Scientist: This site mixes charged side chains, hydrophobic patches and exposed backbone, so an antibody has to cover the greasy parts while giving the polar groups partners. The target is an MmcQ/YjbR family DNA-binding protein from Gemmatimonadota.

Its sequence is: MSAADLPADAGPPADRNALDRVRAICLSLPEAFEQAAWGEPTFRVRKKIFAMHASAGTHHGRGRDGLWCAAPVGVQQMLVRARPDAYFIPPYVGVKGWIGIHIDAVDDAELRGLIIQSYCRIAPRKLQALVED

The starting antibody Fv is: VH: EVQLQESGPSLVKPSQTLSLTCSVTGDSITSGLWSWIRKFPGNKLEYMGYIYYDGSTFYHPSLKSRISITRDTSKNQHYLQLSSVTTEDTATYYCANYYSDYWGEGTLVTVSA VL: DIVLTQSPATLSVTPGDSVSLSCRASQSVSFALHWYQQKSHESPRLLIKYRKALVSGIPSRFSGSGSGTDFTLSINSVETEDFGMYFCQQRYTLLATFGGGTKLEIK

The predicted pose of the binder on its target:
């Protein structure tokens, strides 16, 4: 059985393509869309990026697929300190408090929670209401 | 306004390959995510697969061994190929965007000897 | 696969009645549940997205509710144009799935 044959949001997440896990979550969000920037997928709502994929083969990925998400004040430092195996300070947006996620180190529930948190910091309030309820 | 139209043969013999074209106007197929969906007799709807803006694909696991979705960006078209068909593949075939707010008119494909 | 079970399979009503159509998911799909209408010889039409957001151009007699595993489409005062098939759809997982449908027909 290939990774494509596994249930999308159940079973072992490590066997599925990292980008497919991110796409399932991001594209389920109201008005979210995927658009390339500098050869990497970005996920946007009303033109603003709420998640950015960093491929394993790039400098930013350092051999592991990463996802950069907005986070509330103080959450970046807390996550990196508590779980440096899973979280890092991403380039460029790290100074704004964004969190870098090693996608292979988190399950779908944790990934979904971080993506939704980022989305709700970026999206207009009427769209937030569709996902927070 | 975005419009989608399916085209291709309406009759296919068992063991042959079903081939359909989706022509898209009013939007570029390189902006977003496009899908093939089929409706069986008895009103069962099934997503078959998606093609992303960069040409990569995702397929329904039960179809993975015999499905191919491809595109020609210069014609703004994407294509469905389903090999080794049986009578169980008789269905109305639709193309749609992923969010499924734009659908083609659908084309009935009958698989029979 | 996430299985969506719609009930009833058929609902026979008189115009002016108010009705509720059920969709139950085999596991939580959170907010990612959508509703479609399909009339005879037409393509499906999106009615409601994300449980409760009415699509532009859809009459306000349609409404949606629920979360997690149990979802409802309500039609207040059914009109003759409303008869047809109704499908729920989840896009919580990458493989989107549809329910088996409810046929709304004239009594």
């Amino acid at each position: 059985m290939s990774a494509a044959d596994l249930p999308a949001d159940a079973g072992p997440p490590a066997d599925r393509n990292a980008l497919d896990r991110v796409r399932a979550i991001c594209l389920s969000l109201p008005e979210a869309f995927e658009q390339a920037a500098w050869g990497e997928p970005t996920f946007r709502v009303r033109k603003k990026i709420f998640a950015m994929h960093a491929s394993a083969g790039t400098h930013h990925g350092r051999g592991r697929d990463g996802l950069w998400c907005a986070a509330p004040v103080g959450v970046q430092q807390m996550l990196v300190r508590a779980r440096p195996d899973a979280y890092f300070i991403p380039p460029y947006v790290g100074v704004k408090g964004w969190i870098g996620i090693h996608i292979d180190a988190v399950d779908d529930a944790e990934l979904r929670g971080l993506i939704i948190q980022s989305y709700c910091r970026i999206a207009p309030r009427k769209l937030q209401a569709l996902v927070e309820d | 306004e975005v419009q989608l139209q399916e085209s291709g043969p309406s009759l296919v013999k068992p063991s042959q390959t079903l081939s359909l074209t989706c022509s898209v106007t009013g939007d570029s197929i390189t902006s977003g995510l496009w899908s093939w969906i089929r409706k069986f007799p008895g009103n069962k709807l099934e997503y078959m697969g998606y093609i992303y803006y960069d040409g990569s694909t995702f397929y329904h696991p039960s179809l993975k061994s015999r499905i191919s979705i491809t595109r020609d960006t210069s014609k703004n078209q994407h294509y469905l190929q389903l090999s080794s068909v049986t009578t169980e593949d008789t269905a109305t075939y639709y193309c749609a965007n992923y969010y499924s707010d734009y659908w083609g008119e659908g084309t009935l494909v009958t698989v029979s000897a | 696969d996430i299985v969506l079970t719609q009930s009833p399979a058929t609902l026979s009503v008189t115009p002016g009645d108010s009705v509720s159509l059920s969709c139950r998911a085999s596991q939580s799909v959170s907010f990612a549940l959508h509703w479609y209408q399909q009339k005879s010889h037409e393509s499906p039409r999106l009615l409601i997205k994300y449980r409760k957001a009415l699509v532009s151009g859809i009459p306000s007699r349609f409404s949606g509710s629920g979360s997690g595993t149990d979802f409802t489409l309500s039609i207040n005062s059914v009109e003759t144009e409303d008869f047809g098939m109704y499908f729920c759809q989840q896009r919580y997982t990458l493989l989107a799935t549809f329910g088996g449908g409810t046929k709304l027909e004239i009594k």

Colleague: The structures are computed, as is every verdict on whether binding rises, falls or holds. Numbering runs sequentially along each chain. Residues called heavy or light are the antibody's, and all others are the target's.

Scientist: What does heavy Y53K + light K52I do?

Colleague: Predicted affinity decreases sharply. Heavy Y53, in CDR-H2, hydrogen bonds to target E34 and lies against E34 and A36, while light K52, in CDR-L2, rests on L130. Lysine might seem a good partner for glutamate, but it lacks the ring's flat surface. The candidate has no reliable placement, and either replacement could be responsible. The starting design remains the incumbent.

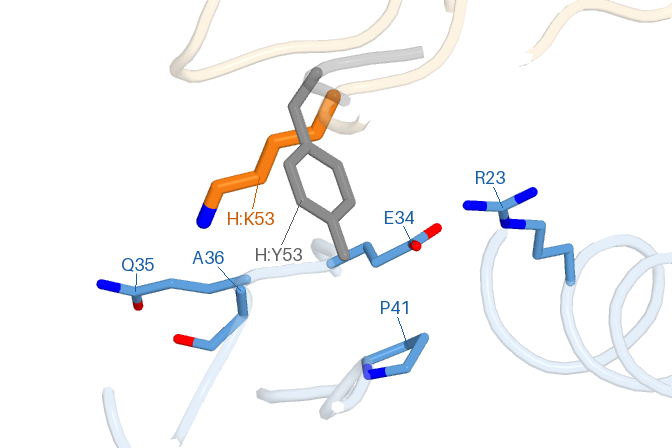
Heavy Y53K laid onto the earlier pose near target R23, E34 and A36, with the old side chain gray, the new one orange and target residues blue. Throughout, dashed lines are the polar contacts of just the one model drawn; the text counts only contacts that most of the models share.

Scientist: And light A32S + light L94R?

Colleague: This brings a large decrease in predicted affinity. Light A32, in CDR-L1, has no steady target contact, but light L94, in CDR-L3, sits against target D20 and A24. Arginine could in principle pair with the aspartate, yet it may fit poorly beside the alanine. With no dependable pose and two changes, that stays a guess.

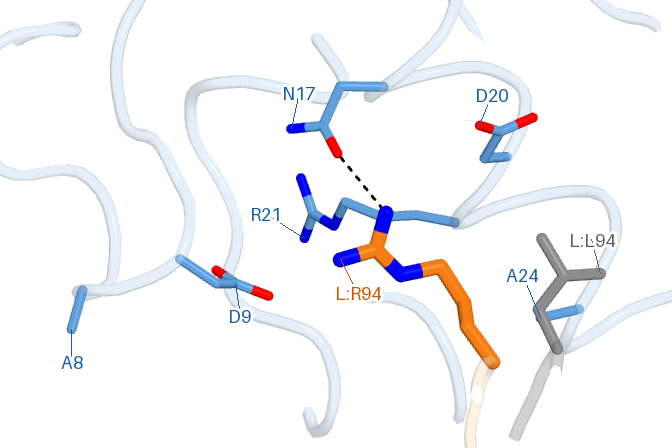
Light L94R near target D20, R21 and A24.

Scientist: What about heavy Y53F + light L94V?

Colleague: Predicted affinity again decreases steeply, and the complex cannot be modelled with confidence. Phenylalanine keeps the ring but lacks the hydroxyl to bond with target E34, and valine has less reach toward D20 and A24. Both replacements look conservative, but each trims a side chain that touches the target.

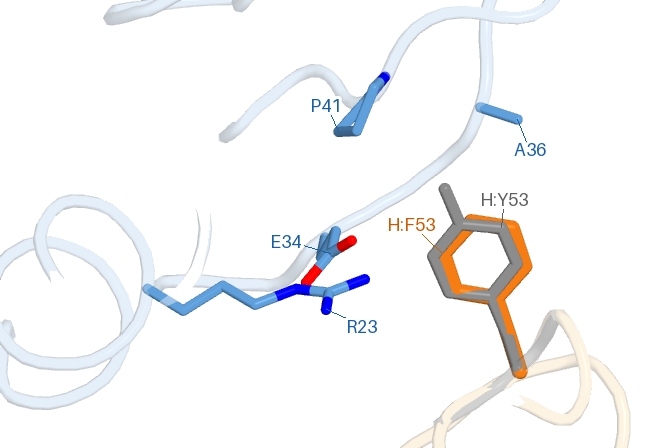
Heavy Y53F laid onto the earlier pose near target E34 and A36.

Scientist: How does heavy Y99M fare alone?

Colleague: It decreases predicted affinity greatly. Heavy Y99, in CDR-H3, hydrogen bonds to the backbone of target L27 and A32. Methionine has no comparable donor, which plausibly explains why no convincing pose emerges.

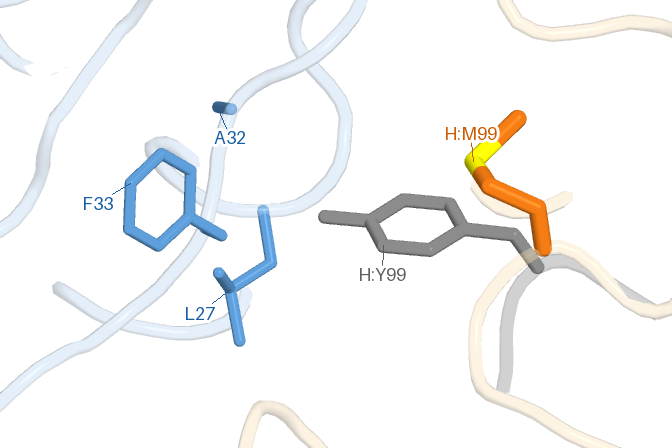
Heavy Y99M near target L27, A32 and F33.

Scientist: Take heavy Y52W + light A96M.

Colleague: Predicted affinity increases, and this becomes the incumbent. Heavy Y52, in CDR-H2, lay against target R23. Tryptophan keeps that contact and adds a hydrogen bond to E34, probably because the indole offers both a broad face and an NH donor. Heavy Y98 also gains contact with L27, though heavy D54 loses its salt bridge to R23. Light position 96, in CDR-L3, has no steady target contact before or after, and this pair alone cannot divide the credit.

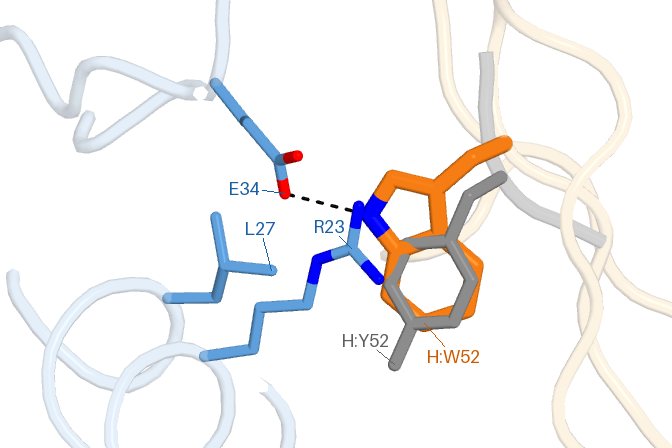
Heavy Y52W near target R23, L27 and E34.

Scientist: From there, what does heavy W52N give?

Colleague: A large decrease in predicted affinity. Asparagine can donate hydrogen bonds, but it only grazes target R23 and E34, and light Y50 loses its contact with L29. A donor seems insufficient without the indole's reach and surface.

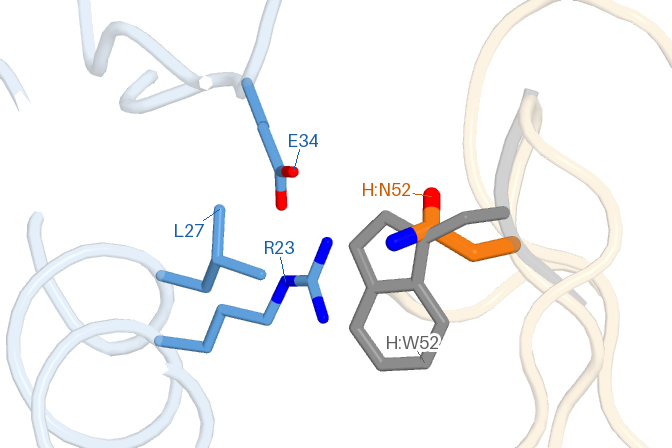
Heavy W52N near target R23, L27 and E34.

Scientist: And heavy W52Y, restoring the original residue?

Colleague: Predicted affinity decreases heavily, with no trustworthy pose. Light M96 is still present, so the methionine does not sustain the earlier gain by itself. In this background tryptophan matters, presumably because it covers target R23 and reaches E34 at once. It stays.

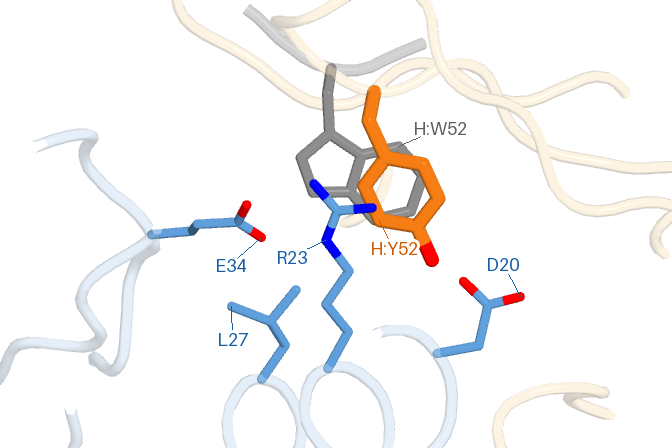
Heavy W52Y near target D20, R23, L27 and E34.

Scientist: What happens with light A32P + light R91S?

Colleague: The pair increases predicted affinity and joins the incumbent. Light P32 now rests against target S28, where alanine made no steady contact, and proline may also stiffen CDR-L1. Light position 91, in CDR-L3, only brushes A24 and S28 as either arginine or serine. Removing a bulky charge with little to do there could help, but neither replacement is isolated.

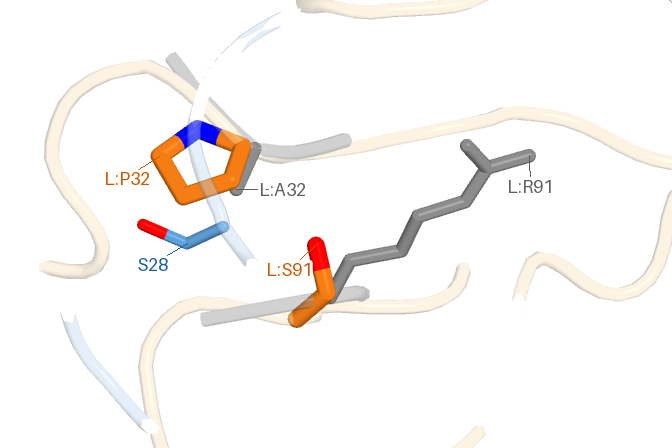
Light R91S and light A32P near target S28.

Scientist: Consider light R51Y + light Y92E.

Colleague: The decrease in predicted affinity is large. In the incumbent, light R51 of CDR-L2 hydrogen bonds to the backbone of target L130 and forms a salt bridge with D133. Light Y92, in CDR-L3, lies against R112. Tyrosine gives up the first residue's charge, and glutamate trades the second's ring for a possible ion pair. No reliable pose supports that pairing.

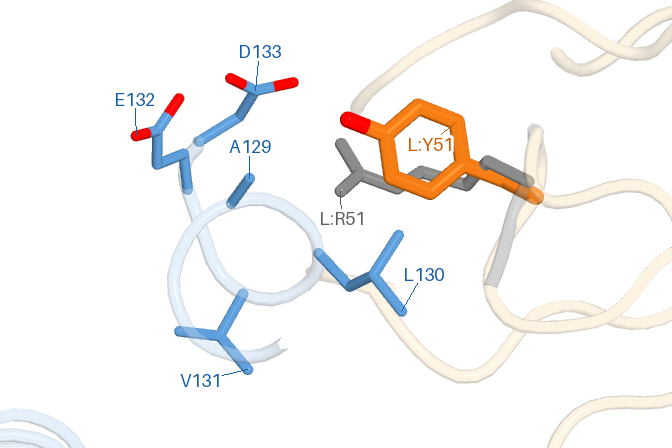
Light R51Y laid onto the earlier pose near target L130, E132 and D133.

Scientist: How about heavy Y53Q + light Q27P?

Colleague: Predicted affinity decreases markedly, and the placement is uncertain. Glutamine could hydrogen bond to target E34, but has no ring to lay over E34 and A36. Light Q27 has no steady target contact, although proline there could reshape CDR-L1. Lysine, phenylalanine and glutamine at heavy 53 all fit a need for ring and hydroxyl together, but each comes with a second replacement.

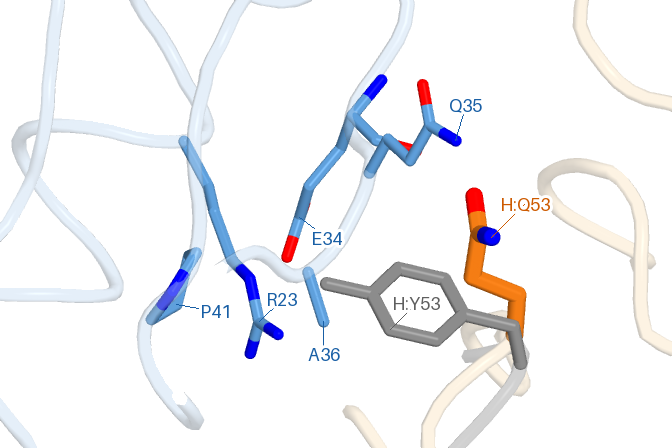
Heavy Y53Q laid onto the earlier pose near target R23, E34 and A36.

Scientist: What comes of heavy W52R + light F31Y?

Colleague: A steep decrease in predicted affinity. Heavy R52 still touches target R23, but brings like charges together and loses the bond to E34. Light F31, in CDR-L1, sat against the hydrophobic L29, I116 and V131. Tyrosine keeps L29 and V131 and gains packing and a hydrogen bond with S28, but loses I116. The pose shifts, and light L94 now meets R23. Repulsion and a hydroxyl at a greasy patch are both plausible causes.

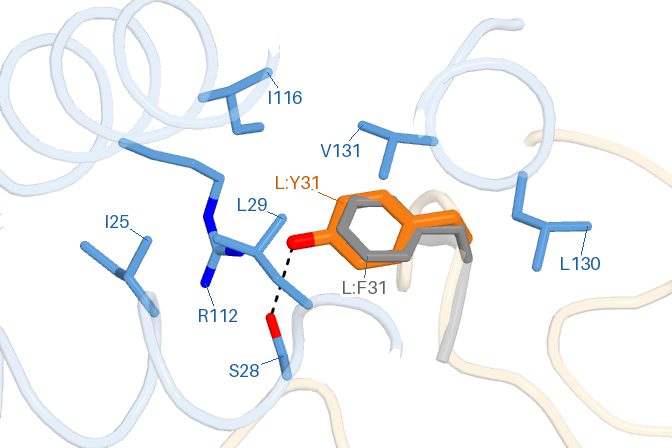
Light F31Y near target S28, L29, I116 and V131.

Scientist: And light P32S + light T93S?

Colleague: Here predicted affinity decreases greatly, with no credible pose. Serine removes the proline ring that rests on target S28, and probably loosens the loop. Light T93, in CDR-L3, only skims A24, so contacts make the proline the likelier loss, without proving it.

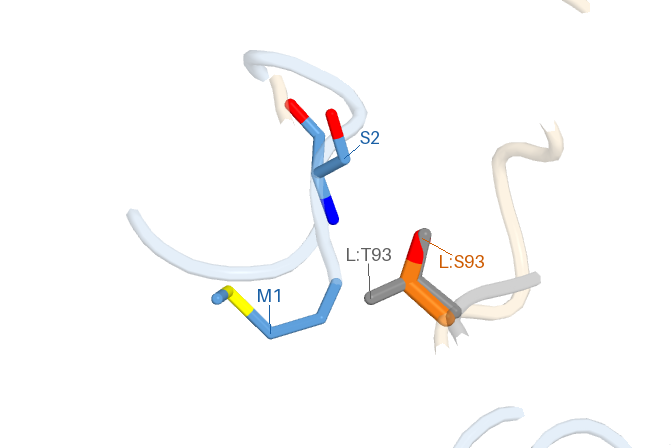
Light T93S laid onto the earlier pose, with target M1 and S2 drawn.

Scientist: What does heavy S100Q do?

Colleague: It causes a large decrease in predicted affinity. Neither residue makes steady target contact at this CDR-H3 position, so the contacts do not explain it. A longer side chain might disturb the loop carrying heavy Y98 and heavy Y99.

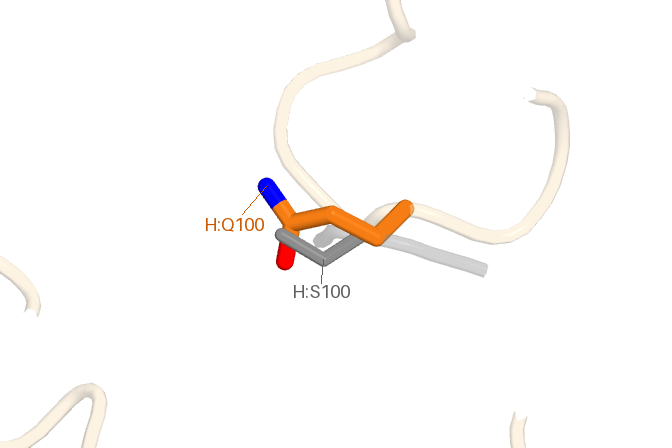
Heavy S100Q, with no target residue close enough to be drawn.

Scientist: What about light R51L alone?

Colleague: Predicted affinity decreases sharply, and no pose is dependable. Leucine can neither bond to the backbone of target L130 nor pair with D133. Together with the tyrosine candidate, this suggests that the target's acidic C-terminal end favors a long, positively charged donor.

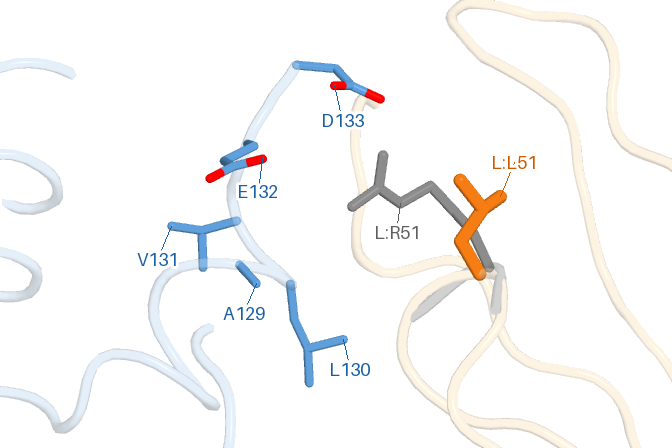
Light R51L laid onto the earlier pose near target L130, E132 and D133.

Scientist: How does heavy Y98I + light Y50R turn out?

Colleague: With a major decrease in predicted affinity and no secure placement. Heavy Y98, in CDR-H3, covers target L27. Light Y50, in CDR-L2, hydrogen bonds to the backbone of S28 and L29 and lies against both, plus P30 and L130. A flexible, charged arginine probably suits that largely nonpolar surface poorly, though isoleucine's different shape may also contribute.

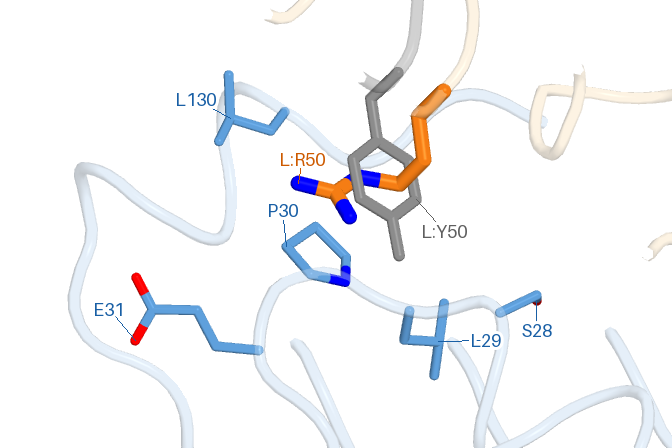
Light Y50R near target S28, L29, P30 and L130.

Scientist: And heavy L33A?

Colleague: Predicted affinity increases, making this the incumbent. Heavy L33, in CDR-H1, only grazed target L27 and E34, and alanine has no steady contact at all. Meanwhile heavy S56 gains a hydrogen bond to R23. The benefit appears indirect: a smaller side chain may let neighboring CDR-H2 settle against the target.

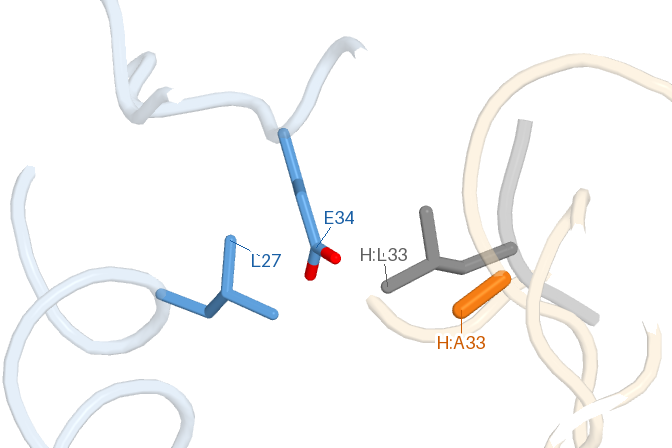
Heavy L33A near target L27 and E34.

Scientist: Which design comes out best overall?

Colleague: The one carrying heavy L33A + heavy Y52W + light A32P + light R91S + light A96M. Its predicted affinity is far above the start's, and its modelled interface is confident.

Its sequence is: VH: EVQLQESGPSLVKPSQTLSLTCSVTGDSITSGAWSWIRKFPGNKLEYMGYIWYDGSTFYHPSLKSRISITRDTSKNQHYLQLSSVTTEDTATYYCANYYSDYWGEGTLVTVSA VL: DIVLTQSPATLSVTPGDSVSLSCRASQSVSFPLHWYQQKSHESPRLLIKYRKALVSGIPSRFSGSGSGTDFTLSINSVETEDFGMYFCQQSYTLLMTFGGGTKLEIK

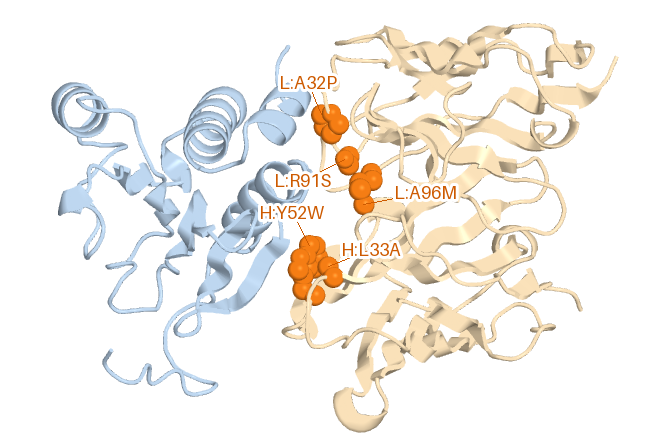
The whole final complex, with the target pale blue, the antibody pale orange and side chains that differ from the start as orange spheres.

Scientist: So what does this target want from a binder?

Colleague: The predictions favor aromatic side chains that both cover surface and donate hydrogen bonds. Heavy W52 lies on target R23 and L27 and bonds to E34, as heavy Y53 also does beside A36. Heavy Y99 and light Y50 reach the target's backbone, and light Y92 packs and bonds with R112. Heavy Y98 covers L27, while nonpolar light F31, light P32 and light L94 meet the L29 patch, S28 and A24 respectively.

Charge is favored where it has a partner. Heavy D54 pairs with R23 again in the final model, alongside the bond from heavy S56. Light R51 sits at the acidic tail, now bonding to the backbone of L130 and E132. Small residues are preferred at heavy 33 and heavy 100, and serine is compatible at light 91.

The predictions argue against shrinking heavy W52 or removing the donors at heavy 99 and light 51. Less certainly, since those replacements come in pairs, they discourage a positive charge beside R23 and trading a well-seated ring for a hoped-for salt bridge.